Researcher: The target is an XRE family transcriptional regulator from Burkholderiaceae.

Target sequence: MQIEREPILAFVLRELDAAKGDWPEISRRSGVPYQTLTKIAGRLVGDPRISTVQALYDCLRERDGAVCVQASASSTSR

Starting minibinder: SPPGFGFDEDDSPEINVRTISIAVEDLLEGEAKNYKEVLRDIRKATDDFEKYLEKKGLLTPEIKKRLEKIYDMIEEIEKRS

In silico complex, binder last:
């Protein structure tokens, strides 16, 4: 793990923009209410809650596909 | 589908209109998926928001024009069924 990590909120915003059209599904999978997700994606919230941002990050990271496929083969936790 | 899409009285009329518009644009982009229940919730929220603004004397011509564009997008999505 030598690669510099993008800030979590910046990743979330970029991935929501890229996933435009699928936000209801992201809302369902992440547990973040659709209206809350919509406000964050629209940059209408100046200080989103860290727990909300984390939930979106975890969902969008899995949706990206690479992490979900690889990690399942190794550990029982995490 | 997540329940409870609505307008927020703690937000300005402009923020509420932008929130609704962004949500409808998301649904418009997602034409391959069946989001009819979410769209129904958004339409109801938009109707309730317009009535709220009218009752409070906050329904400006500018906001009314934006709401008309939102309804046009909702109708476009409904034509897909």
């Amino acid at each position: 793990m030598q690669i510099e990590r993008e800030p979590i909120l910046a990743f979330v915003l970029r991935e929501l923009d890229a996933a435009k059209g699928d936000w209801p599904e992201i809302s369902r999978r992440s547990g973040v209410p659709y209206q809350t997700l919509t406000k964050i994606a629209g940059r209408l919230v100046g200080d989103p809650r860290i727990s909300t941002v984390q939930a979106l990050y975890d969902c969008l990271r899995e949706r990206d596909g690479a992490v979900c496929v690889q990690a399942s083969a190794s550990s029982t936790s995490r | 589908s997540p329940p409870g899409f609505g307008f927020d009285e703690d937000d300005s009329p402009e923020i509420n209109v932008r929130t609704i518009s962004i949500a409808v644009e998301d649904l418009l982009e997602g034409e391959a998926k069946n989001y009819k229940e979410v769209l129904r919730d958004i339409r109801k929220a938009t109707d309730d928001f317009e009535k709220y603004l009218e009752k409070k004397g906050l329904l400006t011509p500018e906001i009314k024009k934006r709401l008309e564009k939102i309804y046009d997008m909702i109708e476009e999505i409904e034509k897909r069924s």

Modeller: All structures and outcomes here come from comparing computed predictions, and none is measured.

Researcher: The first candidate changes the binder with D26E and E29A. How does it fare?

Modeller: It comes out behind the starting design. In the binder's first helix, D26 hydrogen-bonds to the backbone of target G21 and W23 and to target Y34. The longer glutamate keeps those bonds and reaches target D22 too. Alanine, however, gives up E29's contact with target K20 and G21, and binder Y35 leaves target P24. Those losses may outweigh the added bond.

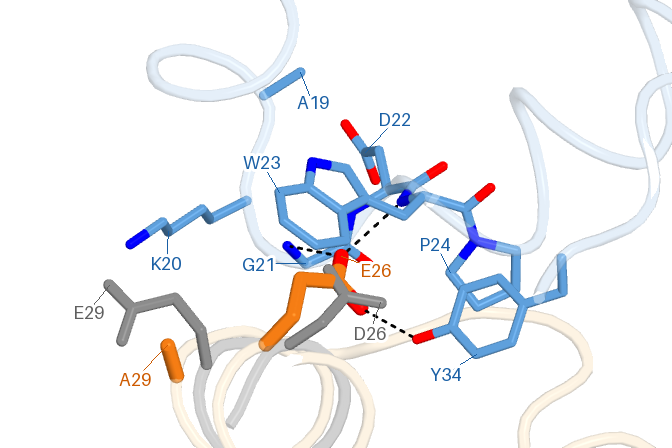
D26E and E29A near target K20, G21, W23 and Y34, with old side chains gray, new ones orange and target residues blue. Only one of the repeated predictions is pictured each time, with dashes for its possible hydrogen bonds; the text follows the consensus of the predictions, so the two can differ.

Researcher: What about E25D with E29T?

Modeller: That ranks lower than the baseline, which is still the starting design. Aspartate preserves binder E25's salt bridge to target K20, but threonine at 29 only grazes that lysine. Binder D26 also loses its packing against target G21, and binder Y35 against target P24. Shorter side chains may cover this target loop less well.

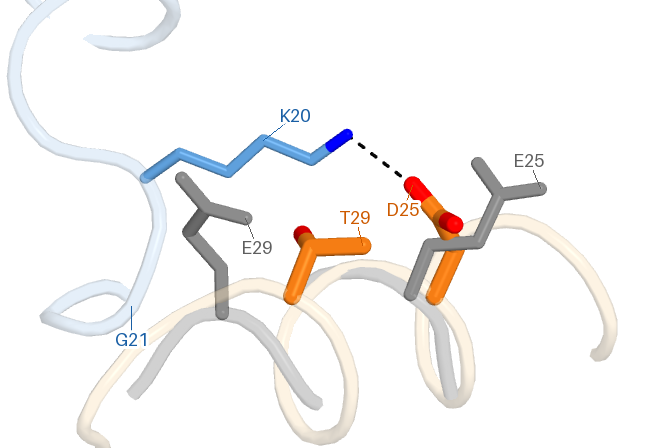
E25D and E29T beside target K20 and G21.

Researcher: And I15T with R18K, earlier in that helix?

Modeller: The pair is predicted to be harmful. Little changes locally: position 15 still brushes target L44, and lysine lies against it as arginine did. Further along, binder D26 rearranges its contacts and binder A23 loses its backbone hydrogen bond and packing with target Y34. That loss could explain the result, though its cause is unclear.

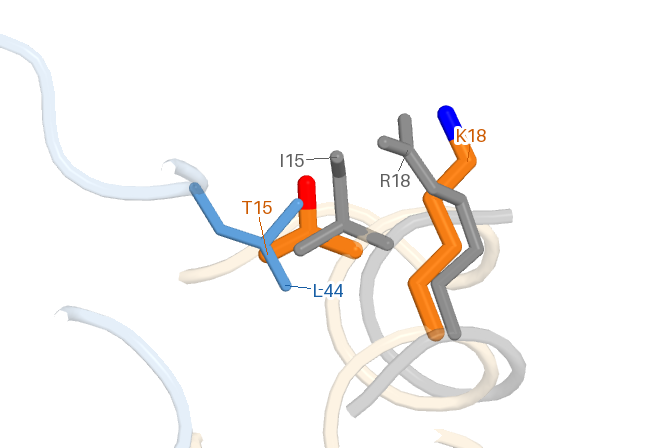
I15T and R18K with target L44.

Researcher: What do E31D and V38I do?

Modeller: They come out ahead, and both enter the baseline. In the binder's second helix, V38 rests against target Y34, and isoleucine, one carbon larger, reaches target P24 as well. Extra hydrophobic contact with these rings is a plausible benefit. Loop residue 31 also goes from no stable contact to skimming target G21, so neither change gets sole credit.

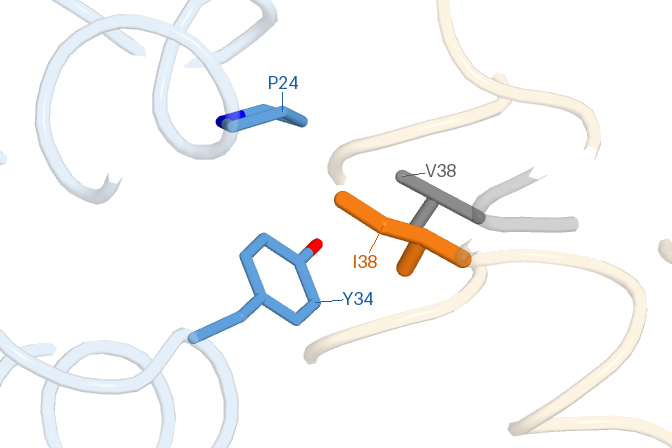
V38I with target P24 and Y34.

Researcher: Next is D26N with G30K.

Modeller: This candidate falls far behind. Asparagine keeps the hydrogen bond to target Y34 but loses the one to target W23's backbone. Lysine in the binder's loop finds no lasting partner, where glycine lightly touched target G21, and binder E25's salt bridge disappears. A charged carboxylate probably suits backbone NH groups better, and replacing glycine may also strain the turn.

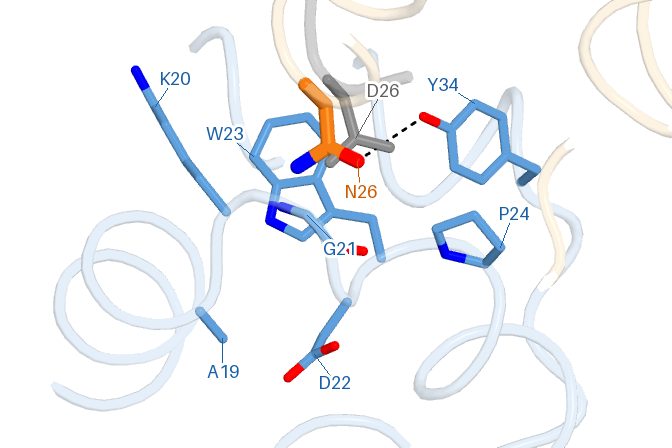
D26N among target G21, D22, W23 and Y34.

Researcher: How about R18L and E25Y?

Modeller: They rank much lower. Leucine takes over arginine's contact with target L44, but tyrosine cannot form the salt bridge to target K20 and makes no consistent contact. Next door, binder D26 loses its bond to target W23's backbone. I suspect the damage lies mainly at this polar patch.

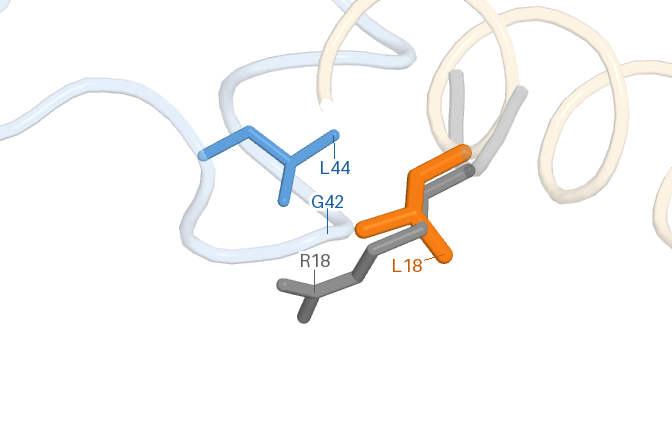
R18L near target G42 and L44.

Researcher: Suppose the changes are E25Q and I42W.

Modeller: The prediction is strongly unfavorable. Tryptophan in the second helix presses against target Y34, which isoleucine hardly reached, and binder P2 and P3 gain contacts there. But neutral glutamine drops the salt bridge to target K20, binder A23 loses its hydrogen bond to target Y34, and binder D26 loses its bond to target W23. Added bulk apparently fails to make up for these polar interactions.

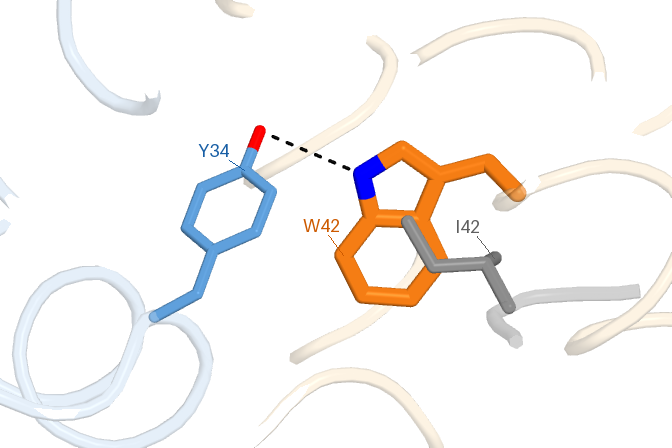
I42W with target Y34.

Researcher: What happens with G4Y and F5N, in the binder's opening loop?

Modeller: The candidate ranks lower. Binder F5 lies against target Y34 and Q35, whereas asparagine offers a backbone hydrogen bond to that glutamine. Tyrosine at 4 picks up the packing, where glycine was only marginally involved. The aromatic ring may fit better at 5, or the loop may need glycine's flexibility.

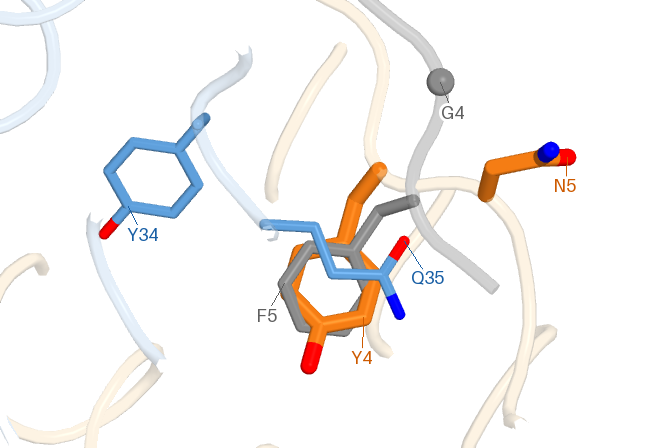
G4Y and F5N beside target Y34 and Q35.

Researcher: And E29P together with Y35E?

Modeller: These are predicted to be very harmful. Proline, which tends to disrupt helices, retains just a faint touch on target G21 and none on target K20. Glutamate at 35 abandons tyrosine's contact with target P24. Binder E25's salt bridge and binder L27's contact with that proline vanish too, suggesting a disturbance around the end of the first helix.

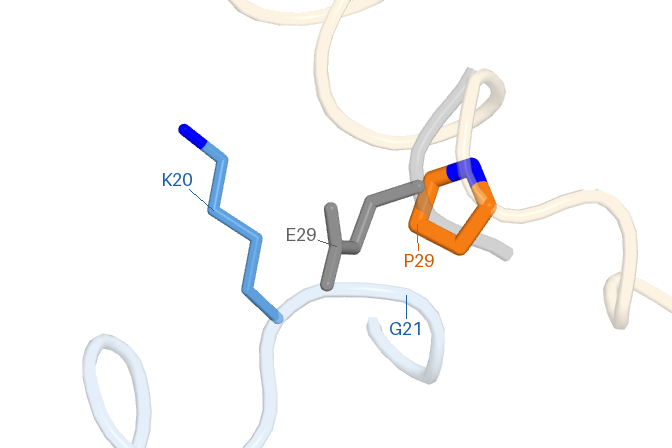
E29P near target K20 and G21.

Researcher: Where does T19S with D26F land?

Modeller: Far behind the baseline. Serine stays against target K39, as threonine did. Phenylalanine lies against target K20 and W23, but its ring cannot make aspartate's hydrogen bonds, which is the likely main cost. The salt bridge to target K20 passes from binder E25 to E29, and binder I22 loses target T38.

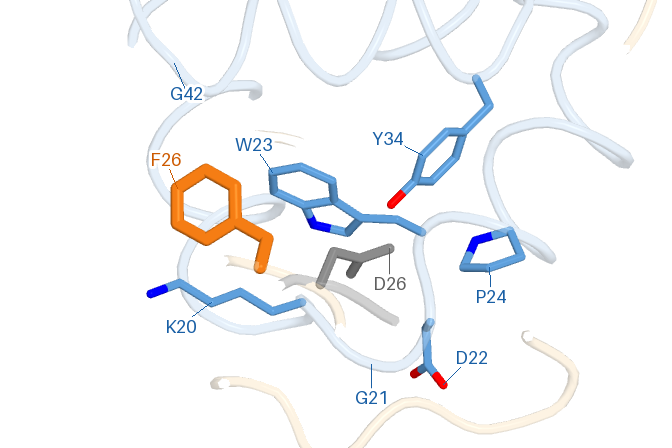
D26F among target K20, G21, W23 and Y34.

Researcher: What about G6E with D26N?

Modeller: That comes out behind. Position 6 bonds to target Q35 through its backbone, so glutamate keeps what glycine had. Asparagine holds the bonds to target W23 and Y34 but loses the one to target G21's backbone, while binder I38 slips off target P24. Again, the amide looks like an incomplete substitute for aspartate.

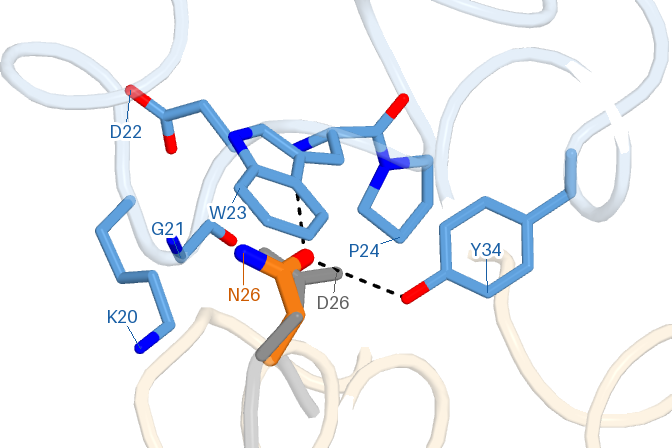
D26N with target G21, W23 and Y34.

Researcher: And G6E paired with Y35N?

Modeller: This one ranks higher, so the baseline now carries G6E and Y35N alongside E31D and V38I. The backbone bond from 6 to target Q35 persists, and asparagine sits against target P24 as tyrosine did, while binder I38 loses that proline. These contacts don't explain the gain. The contrast with the previous candidate does add to the suspicion that D26N is costly.

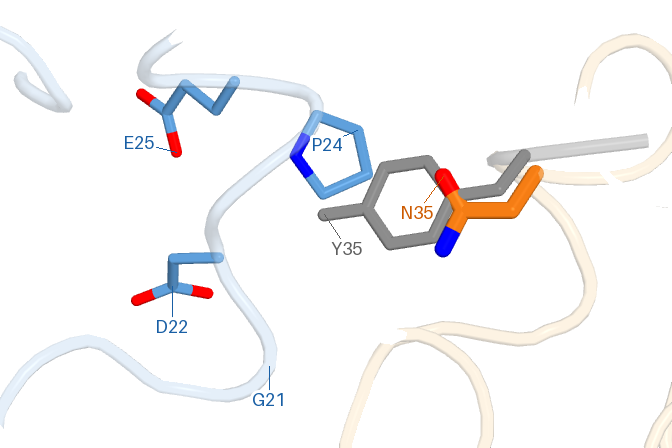
Y35N near target G21, D22 and P24.

Researcher: How do D8E and R18V compare with that baseline?

Modeller: They are predicted to be harmless, with no real gain, and aren't kept. Binder loop residue D8 forms a salt bridge with target K39, while glutamate merely grazes target Q35 and K39. Valine maintains the contact with target L44. Perhaps binder D11, which also pairs with that lysine, makes D8's bridge dispensable.

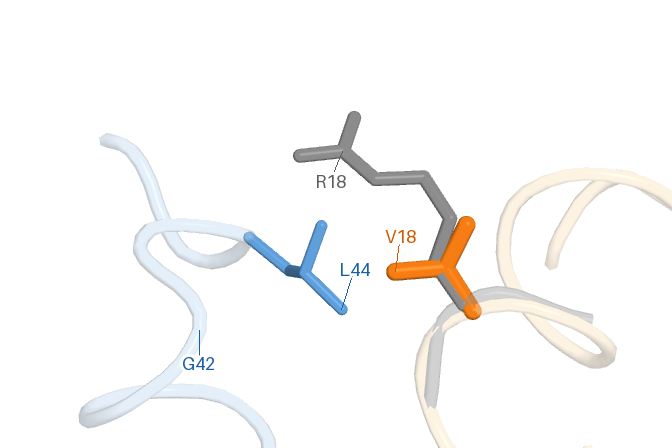
R18V near target G42 and L44.

Researcher: What does D26N do alongside E29D?

Modeller: The combination ranks lower. Asparagine bonds to target W23's backbone but loses the hydrogen bonds to target G21 and Y34. The shorter aspartate at 29 scarcely reaches target K20, where glutamate lay against it, and binder E25's salt bridge goes. Both changes plausibly loosen the hold on this loop.

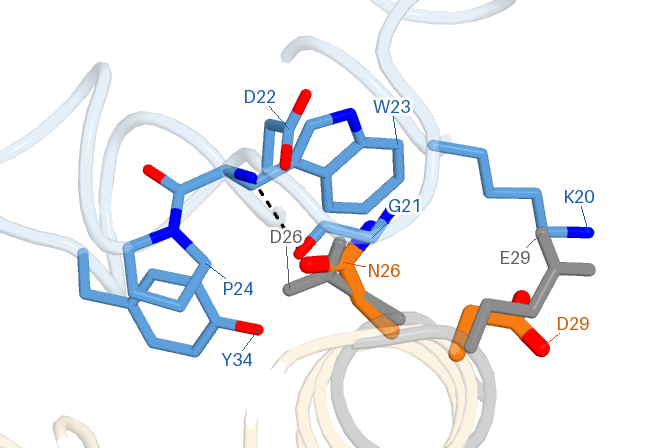
D26N and E29D with target K20, G21, W23 and Y34.

Researcher: Then E25D and I38R?

Modeller: Those are predicted to be harmful. This time aspartate at 25 misses the salt bridge to target K20, suggesting that glutamate's extra length makes the pairing more dependable. Arginine keeps isoleucine's contact with target Y34 and adds target P24, but it brings a charge to a fairly hydrophobic spot. Either change could be responsible.

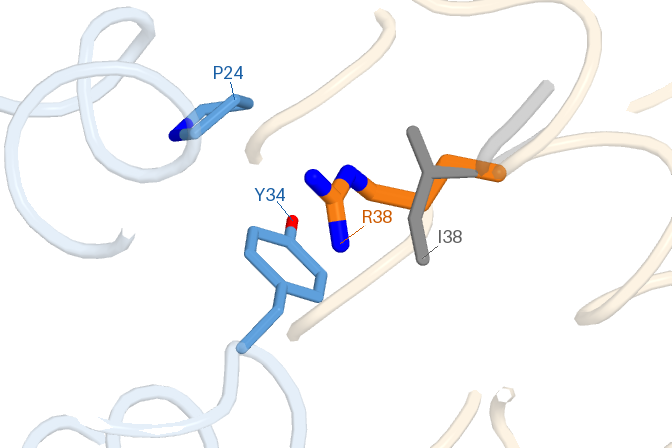
I38R with target P24 and Y34.

Researcher: What is the result for T19H with D26F?

Modeller: It ranks far lower. Histidine expands threonine's contact with target K39, hydrogen-bonding to target Q35, T38 and K39 and touching target L44. Phenylalanine again removes the hydrogen bonds at 26, and binder I22 and A23 lose some packing. The shared D26F is the likelier culprit, leaving histidine's own value unknown.

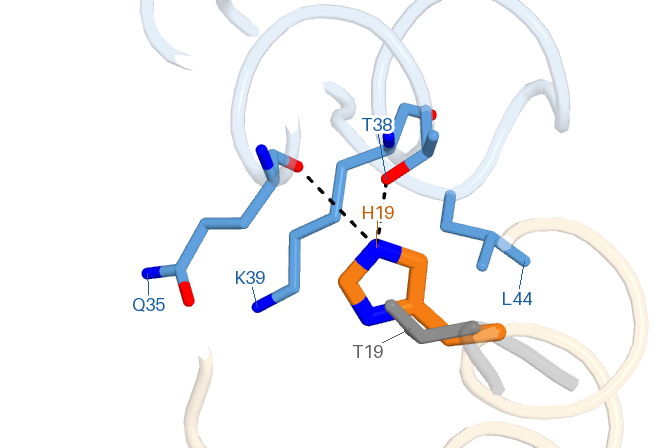
T19H among target Q35, T38, K39 and L44.

Researcher: And D47I with E54K?

Modeller: The prediction is essentially unchanged, and the baseline stays. Both positions lie in the binder's second helix and have no sustained contact with the target before or after, which probably explains the tolerance.

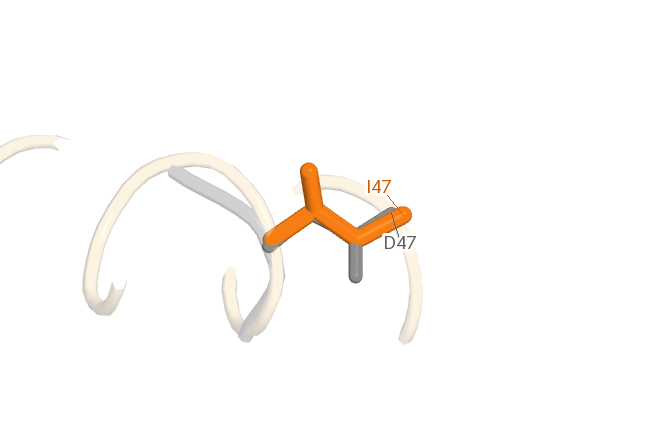
D47I, with no target residue close enough to be drawn.

Researcher: How about E6N with R18K?

Modeller: They come out about level and aren't adopted. Asparagine keeps the backbone bond to target Q35, and lysine stays against target L44, though binder I22 loses target G42. Since R18K appears tolerable here, I15T may have caused the earlier drop, albeit on a different baseline.

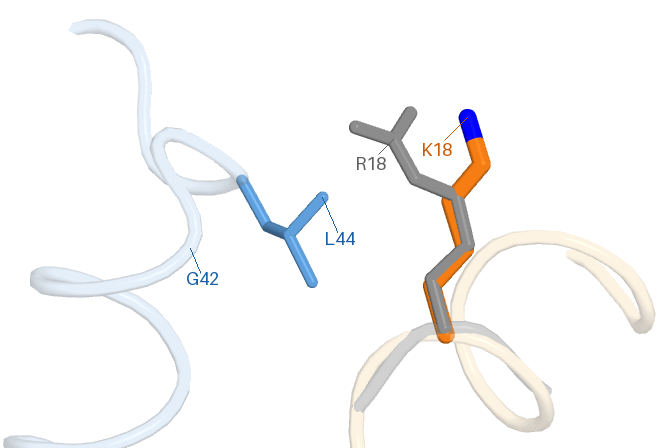
R18K near target G42 and L44.

Researcher: Which design is best overall?

Modeller: The one carrying G6E, E31D, Y35N and V38I. It ranks far higher than the start, and its predicted interface is confident.

Final sequence: SPPGFEFDEDDSPEINVRTISIAVEDLLEGDAKNNKEILRDIRKATDDFEKYLEKKGLLTPEIKKRLEKIYDMIEEIEKRS

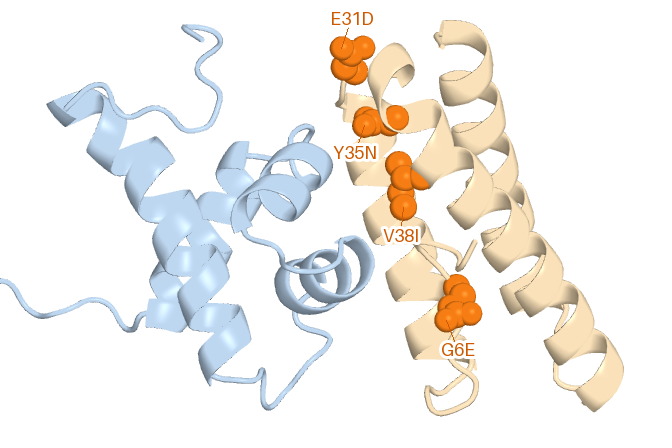
The whole final complex, with the target pale blue, the binder pale orange and side chains that differ from the start as orange spheres.

Researcher: So what does this target want from a binder?

Modeller: The predictions favor aspartate at binder position 26, hydrogen-bonding to target Y34 and the backbone of target G21 and W23. They favor glutamates at 25 and 29, one pairing with target K20 and the other lying against it. Every candidate altering any of these positions falls behind, though always with another change present.

Around target Y34, the favored binder has an aromatic F5, a small A23 and a hydrophobic I38. Binder I22 covers target W23, T38 and G42, and binder N35 meets target P24. Binder D8, D11 and T19 engage target K39, although D8's bridge seems optional. Positions 6 and 18 look permissive, since one bonds through its backbone and several side chains at the other can reach target L44.

The predictions argue against neutral or aromatic replacements for the acids at 25 and 26, shorter residues or proline at 29, and bulk that adds contact at the expense of those polar interactions.